Interviewer: The target is a ribosomal L7Ae/L30e/S12e/Gadd45 family protein from Veillonella: MNEDKILNLLGLAQRAGKVISGDFIVEKAIKRKEPKLVLLAGDCAANNEKKYTQLAETHQIPFHSIANKEALGTAIGKEVRVVVAVLDDGFAKAILKEIDR

The starting antibody Fv, numbered sequentially along each chain, is: VH: EVQLVESGGDLVKPGGSLKLSCAASGFTFSKYYMSWVRQTPDKRLEWVATIGLLGTVTYYPDTVKGRFTISRDNAKNTLYLQMSSLKSEDTAMYYCTRLKGIYTPVLAVLDYWGQGTSVTVSS VL: NIMMTQSPSSLAVSAGEKVTMNCKSSQSLLESDLDDFRFAWYQQKPGQSPKLLIYWISKRASGVPDRFTGSGSGTDFTLTISSVQTEDLAVYYCHQADSSMQRTFGGGTKLEIK

Co-folded model of the target and the binder:
């Protein structure tokens, strides 16, 4: 897995308007089955991990933990972010392939 | 080294029940989806059940739905298959399998398989 | 319920020969850009459990030699062994999982070495 490539792809997706972020916003989007991929910061609290694991499984949305809160926020030009969601299949596929590497 | 070791296979009569176990080691069990896949005497492979990370999301084909229950104990690193109302068609080698991908499975990718445990359903 | 049909059901070749085997799905497996994840090949040697061989249609699993190549799209998928070795004696299964988490295997292709 190359986290730098993943964060760069996330930045490209954000510039294309294909990323949402923030705990409340992403949770609502998952319940509507809008995301194609959900990324959780690797340094988040255990209750956040359990919450998003449950949400992603219930709604059948790909989910992974990467990097950290500071890195996720920086990648999308924002403050610290616990969770981000990718709304586009193409960006999601590219990121998932980098996670598998 | 990833290991999956099944147990609990036996000879049972039609209508009977049996509980299979799979001991997992060499990976963080709670971060992987797990499945049961069976191989019938004619060597066909049939998917039996899949379970999510928390044990609350489960999936079954119509052939076993209502008769089989997949469960997991993440504290014991153990996967289970409770089988009831057994039929001769359930005769098979039962494999414990892991879906590739931490948190989210790569849907068709069963990257590790146990040695299997044999179930025979006959009069 | 997506059916997977494999052909041939069996074949026998000499070591060093090229082998091609096919898997056809009853419905297209391409519903989104993530559909590559829905298809894989498995190898089962005599007396052993199945082992992951190829996933994402064409990606070799860890430890799988370069002679194994997967390809295909839509409904038609191919596994090729460029120069068969004696240790390749096995039954090969294709496998799909659909968007409702249902999954099926093909009937297998038995490869024998003369």
């Amino acid at each position: 897995m190359n986290e730098d490539k993943i964060l760069n792809l996330l930045g490209l997706a954000q510039r294309a308007g294909k990323v949402i972020s923030g705990d409340f916003i992403v949770e609502k989007a998952i319940k509507r089955k809008e995301p194609k991929l959900v990324l959780l910061a690797g340094d988040c609290a255990a209750n956040n991990e359990k919450k998003y694991t449950q949400l992603a499984e219930t709604h059948q949305i790909p989910f992974h933990s990467i990097a950290n809160k500071e890195a996720l926020g920086t990648a999308i030009g924002k403050e610290v972010r616990v969770v981000v969601a990718v709304l586009d299949d193409g960006f999601a596929k590219a990121i998932l392939k980098e996670i598998d590497r | 080294e990833v290991q999956l070791v099944e147990s609990g296979g036996d000879l049972v009569k039609p209508g009977g029940s049996l509980k299979l176990s799979c001991a997992a080691s060499g990976f963080t069990f709670s971060k992987y989806y797990m499945s049961w896949v069976r191989q019938t005497p004619d060597k066909r492979l049939e998917w039996v059940a899949t379970i999510g990370l928390l044990g609350t999301v489960t999936y079954y084909p119509d052939t076993v739905k209502g008769r089989f229950t997949i469960s997991r104990d993440n504290a014991k690193n153990t996967l289970y298959l409770q089988m009831s109302s057994l039929k001769s068609e359930d005769t098979a080698m039962y494999y414990c399998t892991r879906l590739k991908g931490i948190y989210t499975p790569v849907l068709a990718v069963l990257d590790y398989w146990g040695q299997g445990t044999s179930v025979t359903v006959s009069s | 319920n997506i059916m997977m049909t494999q052909s041939p059901s069996s074949l026998a070749v000499s070591a060093g020969e090229k082998v091609t085997m096919n898997c056809k799905s009853s419905q297209s497996l391409l519903e989104s850009d993530l559909d590559d994840f829905r298809f894989a090949w498995y190898q089962q040697k005599p007396g052993q459990s199945p082992k992951l061989l190829i996933y994402w249609i064409s990606k070799r699993a860890s430890g799988v030699p370069d002679r194994f190549t997967g390809s295909g799209s839509g409904t038609d998928f191919t596994l090729t062994i460029s120069s068969v070795q004696t240790e390749d004696l096995a039954v090969y299964y294709c496998h799909q999982a659909d968007s409702s988490m249902q999954r099926t295997f093909g009937g297998g292709t038995k490869l024998e070495i003369k």

Designer: All structures and outcomes here are computed predictions, untested by experiment.

Interviewer: With H: and L: marking the antibody's heavy and light chains, and target residues unprefixed, what does G to R at position H:52 do? The glycine only grazes E57.

Designer: It is predicted to impair binding severely. No reliable pose emerges, perhaps because arginine cannot fit there.

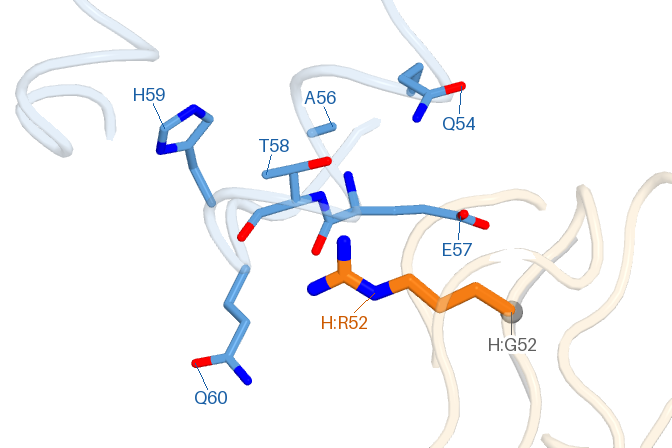
G to R at position H:52, overlaid on the earlier pose near Q54, E57 and Q60, with the old residue gray, the new orange and the target blue. Dashes in these pictures mark polar contacts in a single prediction; the text goes by what most predictions agree on, which may be fewer bonds.

Interviewer: L:Y55 lies against D100 and hydrogen-bonds to it. What about Y to D at position L:55?

Designer: Predicted binding is about the same. The aspartate makes no lasting contact and the pose shifts. New hydrogen bonds from H:L54 and H:T56 to E57 may offset the losses, which include H:K100's salt bridge to D100.

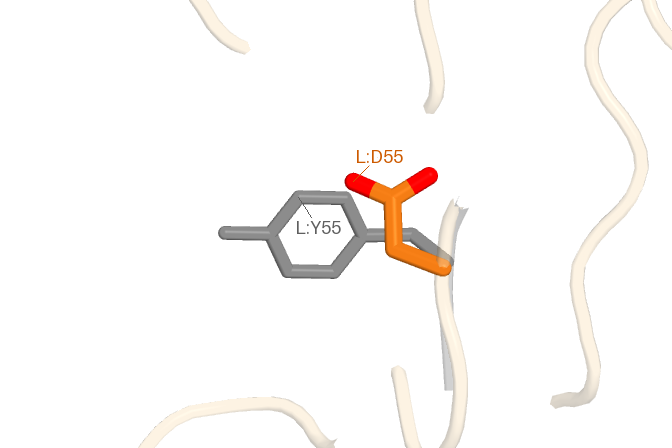
Y to D at position L:55, with the old binder overlaid on the new pose.

Interviewer: And L to H at position L:34, where leucine rests against K93?

Designer: Modelled binding hardly changes, so leucine stays. Histidine touches K93 and A92, apparently an adequate substitute, while H:Y59 loses its hydrogen bond to Q60.

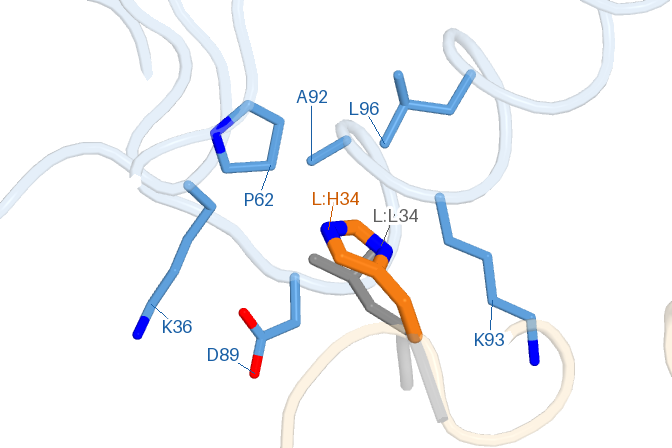
L to H at position L:34, beside A92 and K93.

Interviewer: H:Y103 hydrogen-bonds to E49 and lies along F63, H64 and S65. How does Y to K at position H:103 fare?

Designer: This design is predicted to impair binding. Lysine forms a salt bridge with E49, hydrogen-bonds to S65 and touches F63, but probably cannot cover the strand as a ring does.

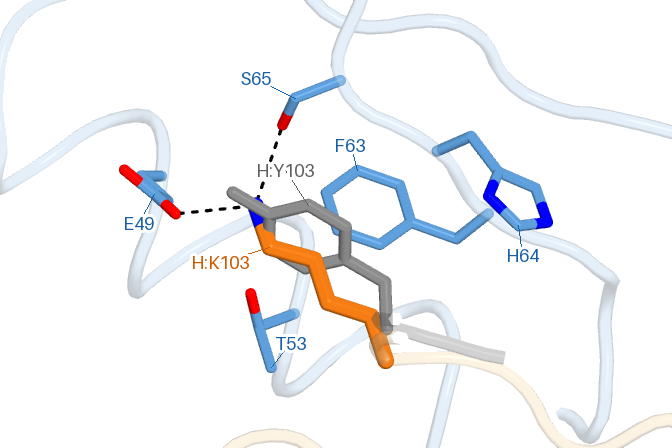
Y to K at position H:103, near E49, F63 and S65.

Interviewer: What about L to G at position L:30, where leucine has no consistent target contact?

Designer: That is predicted to improve binding, and it becomes the working design. Glycine makes no lasting contact either, but L:S32 gains a hydrogen bond to D89, while H:Y59 loses its bond to Q60. Glycine may let CDR-L1 settle more favorably.

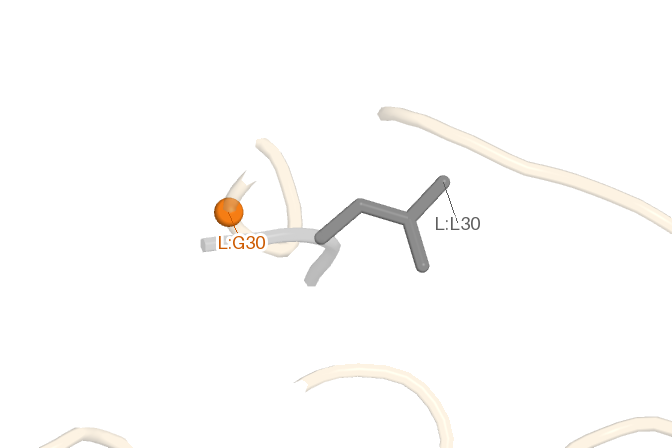
L to G at position L:30.

Interviewer: L:S99 brushes Q60. What follows from S to P at position L:99?

Designer: The prediction is impaired binding. Proline still brushes Q60, and H:T104 gains contact with F63, but a salt bridge from H:K31 to E49 disappears. Proline's rigid backbone may strain CDR-L3.

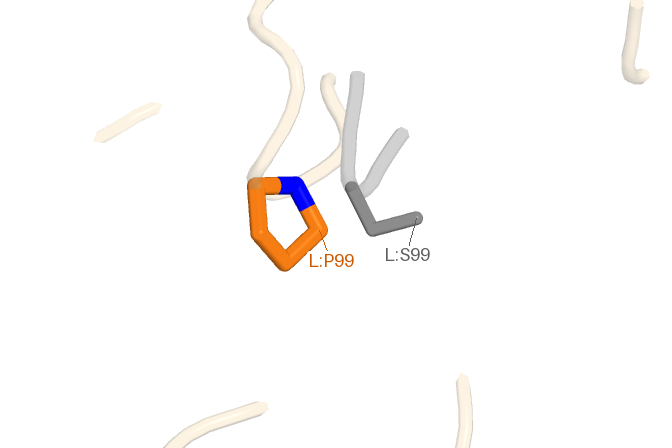
S to P at position L:99.

Interviewer: In the working design, H:Y103 rests on F63 and H64. What about Y to R at position H:103?

Designer: Like lysine, arginine is predicted to impair binding. It likewise pairs with E49, touches F63 and bonds to S65, suggesting that a salt bridge cannot make up for the aromatic ring.

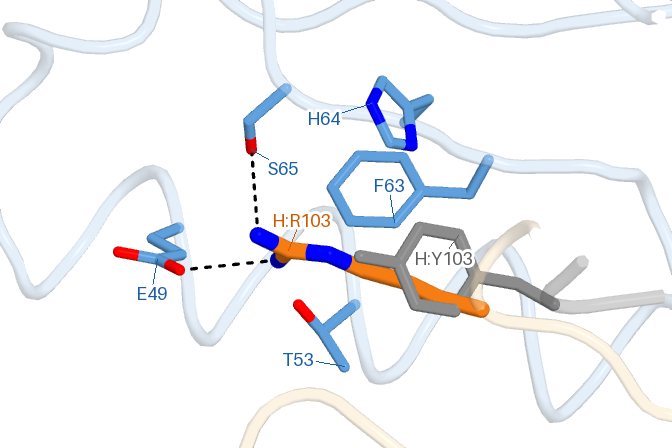
Y to R at position H:103, near E49, F63 and S65.

Interviewer: And F to W at position L:37? The phenylalanine sits against the helix residues K93, L96 and K97.

Designer: This replacement is expected to impair binding. Tryptophan contacts L96, K97 and D100. H:I102 gains a backbone hydrogen bond to H64, but the H:K31 and H:K100 salt bridges and L:S32's bond to D89 vanish. The larger ring may displace its neighbors.

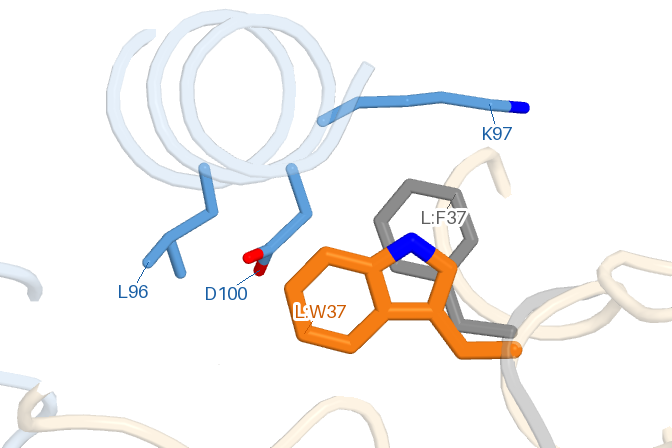
F to W at position L:37, overlaid on the new pose near L96, K97 and D100.

Interviewer: L:D36 forms a salt bridge with K93. What does D to Q at position L:36 do?

Designer: Binding is predicted to suffer. Glutamine scarcely reaches K93, L:D33 loses its backbone hydrogen bond there, and H:K31 loses its bridge to E49. The negative charge probably helps hold the loop against K93.

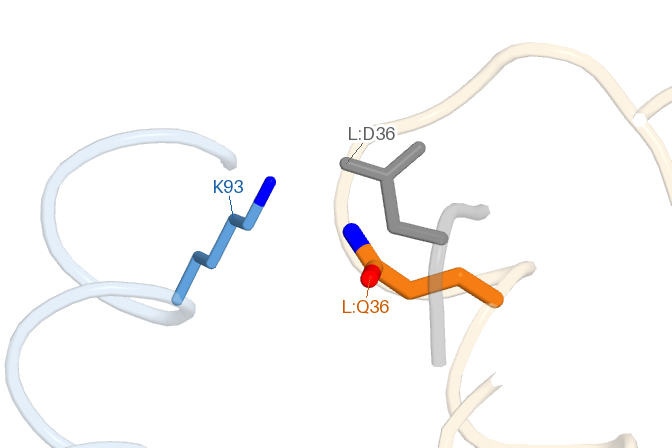
D to Q at position L:36, beside K93.

Interviewer: H:L53 presses on T53 and E57, with a backbone hydrogen bond to E57. What about L to E at position H:53?

Designer: It is predicted to impair binding. The backbone bond survives, but the packing goes, and glutamate sits close to E57, where repulsion is likely.

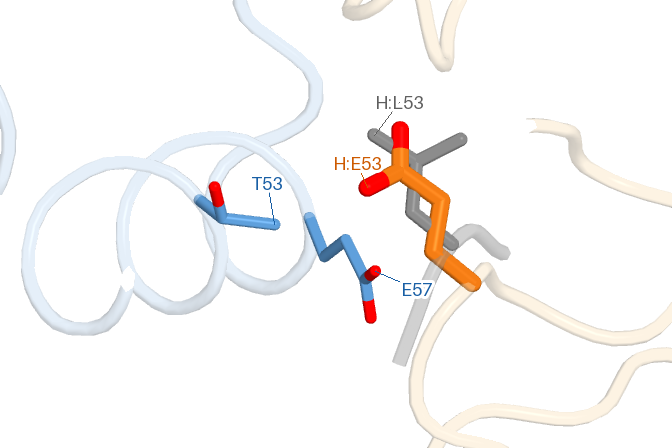
L to E at position H:53, beside T53 and E57.

Interviewer: How about T to D at position H:104, where threonine touches P62?

Designer: Predicted binding holds level, and threonine stays. Aspartate finds no stable partner. H:Y103 moves from F63 to L96 and I99 while H:I102 takes up F63, a rearrangement that may compensate.

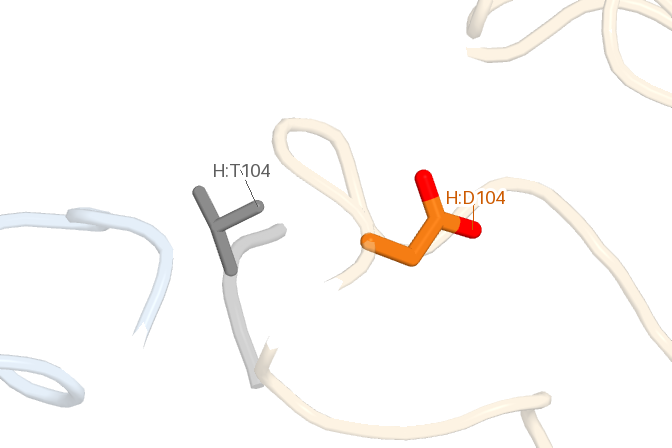
T to D at position H:104, with the old binder overlaid on the new pose.

Interviewer: H:I102 grazes L96. What happens with I to E at position H:102?

Designer: Binding is predicted to improve, so the working design takes this replacement. Glutamate only skims F63 and H64, but H:T104 gains a backbone-to-backbone hydrogen bond with F63, while H:K31's bridge to E49 goes. CDR-H3 may sit better along the strand; glutamate's own contacts don't explain the gain.

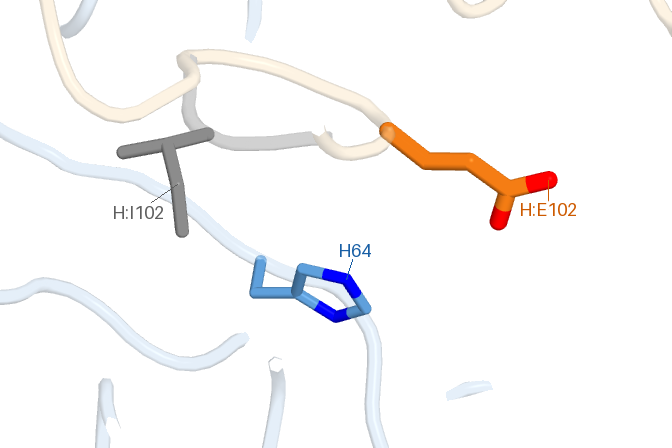
I to E at position H:102, overlaid on the new pose near H64.

Interviewer: And L to K at position H:53, where leucine still lies against T53 and E57?

Designer: That is predicted to impair binding greatly. Lysine keeps only the backbone bond to E57, and H:T104 loses hydrogen bonds to the backbone of I61 and F63. Since either charge does worse, leucine's nonpolar packing seems to be what matters.

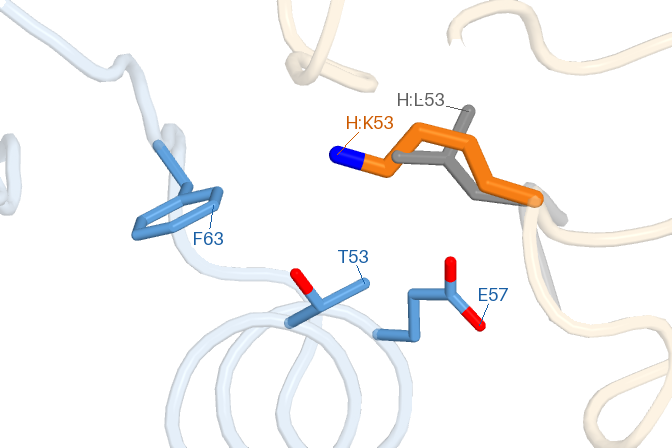
L to K at position H:53, near T53, E57 and F63.

Interviewer: L:L34 now touches D89, A92 and K93. What about L to F at position L:34?

Designer: Computed binding is essentially unchanged, so leucine remains. The ring reaches P62, A92, K93 and L96, but L:S32 loses its bond to D89 and L:D33 sits near that like charge, possibly cancelling any benefit.

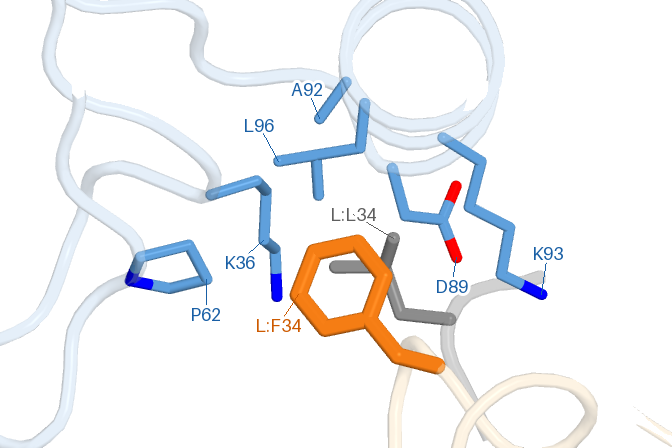
L to F at position L:34, among P62, A92, K93 and L96.

Interviewer: What of S to A at position L:99, where serine lightly touches Q60?

Designer: No real change in binding is predicted, and serine is kept. Alanine touches Q60 just as lightly, H:Y33 gains a hydrogen bond to E57, and L:L34 leaves D89. The hydroxyl seems dispensable, consistent with proline's cost arising in the backbone.

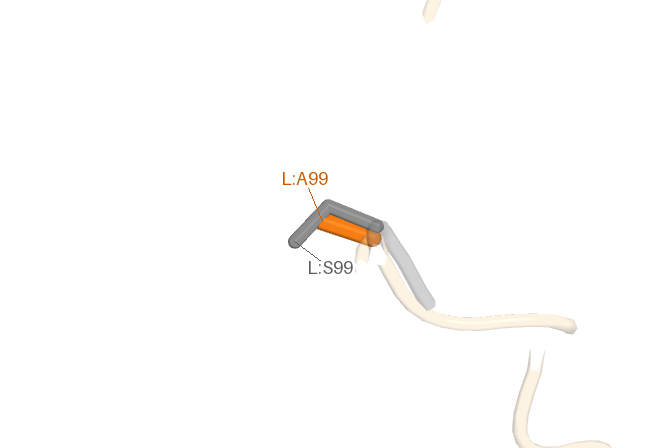
S to A at position L:99.

Interviewer: And L to E at position L:34, replacing the leucine against D89, A92 and K93?

Designer: This design is predicted to impair binding. Glutamate trades that packing for a salt bridge to K97, while H:K100 loses its bridge to D100 and H:T104 loses bonds to I61 and F63. With histidine and phenylalanine tolerated, the site probably prefers uncharged bulk.

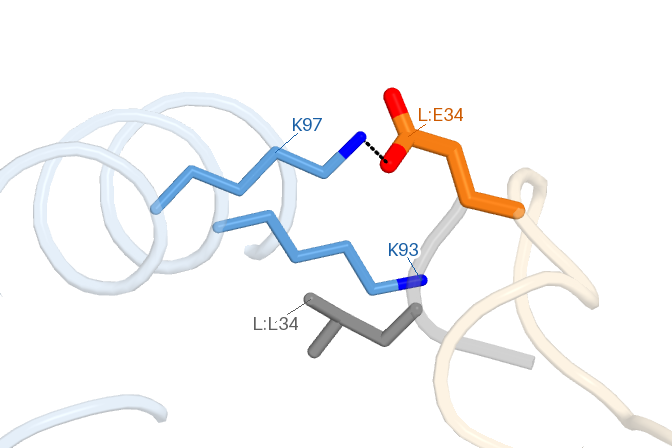
L to E at position L:34, overlaid on the new pose near K93 and K97.

Interviewer: Which design comes out best overall?

Designer: The one combining L to G at position L:30 with I to E at position H:102. It is predicted to improve binding greatly over the start, with a confidently modelled interface: VH: EVQLVESGGDLVKPGGSLKLSCAASGFTFSKYYMSWVRQTPDKRLEWVATIGLLGTVTYYPDTVKGRFTISRDNAKNTLYLQMSSLKSEDTAMYYCTRLKGEYTPVLAVLDYWGQGTSVTVSS VL: NIMMTQSPSSLAVSAGEKVTMNCKSSQSLGESDLDDFRFAWYQQKPGQSPKLLIYWISKRASGVPDRFTGSGSGTDFTLTISSVQTEDLAVYYCHQADSSMQRTFGGGTKLEIK

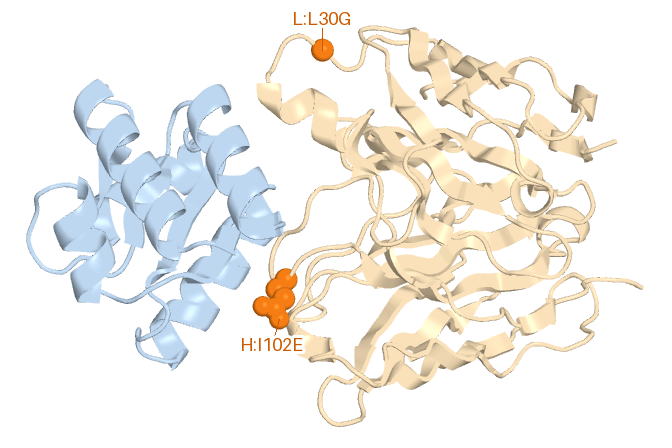
The final complex, with the target pale blue, the binder pale orange and the replacements at L:30 and H:102 as orange spheres.

Interviewer: What does this target want from a binder?

Designer: The predictions favor leucine at H:53 against T53 and E57, and an aromatic H:Y103 along the F63 strand, where H:T104 adds hydrogen bonds. On the helix from D89 to D100, they favor uncharged bulk at L:34, an acid at L:36 facing K93, and phenylalanine at L:37, with H:K100 and L:K59 pairing with D100. They also favor glycine at L:30 and glutamate at H:102, which seem to help by positioning their neighbors.

They disfavor arginine at H:52, either charge at H:53, a positive charge at H:103, glutamate at L:34, tryptophan at L:37 and proline at L:99. In these designs, a new salt bridge does not repay the packing it replaces.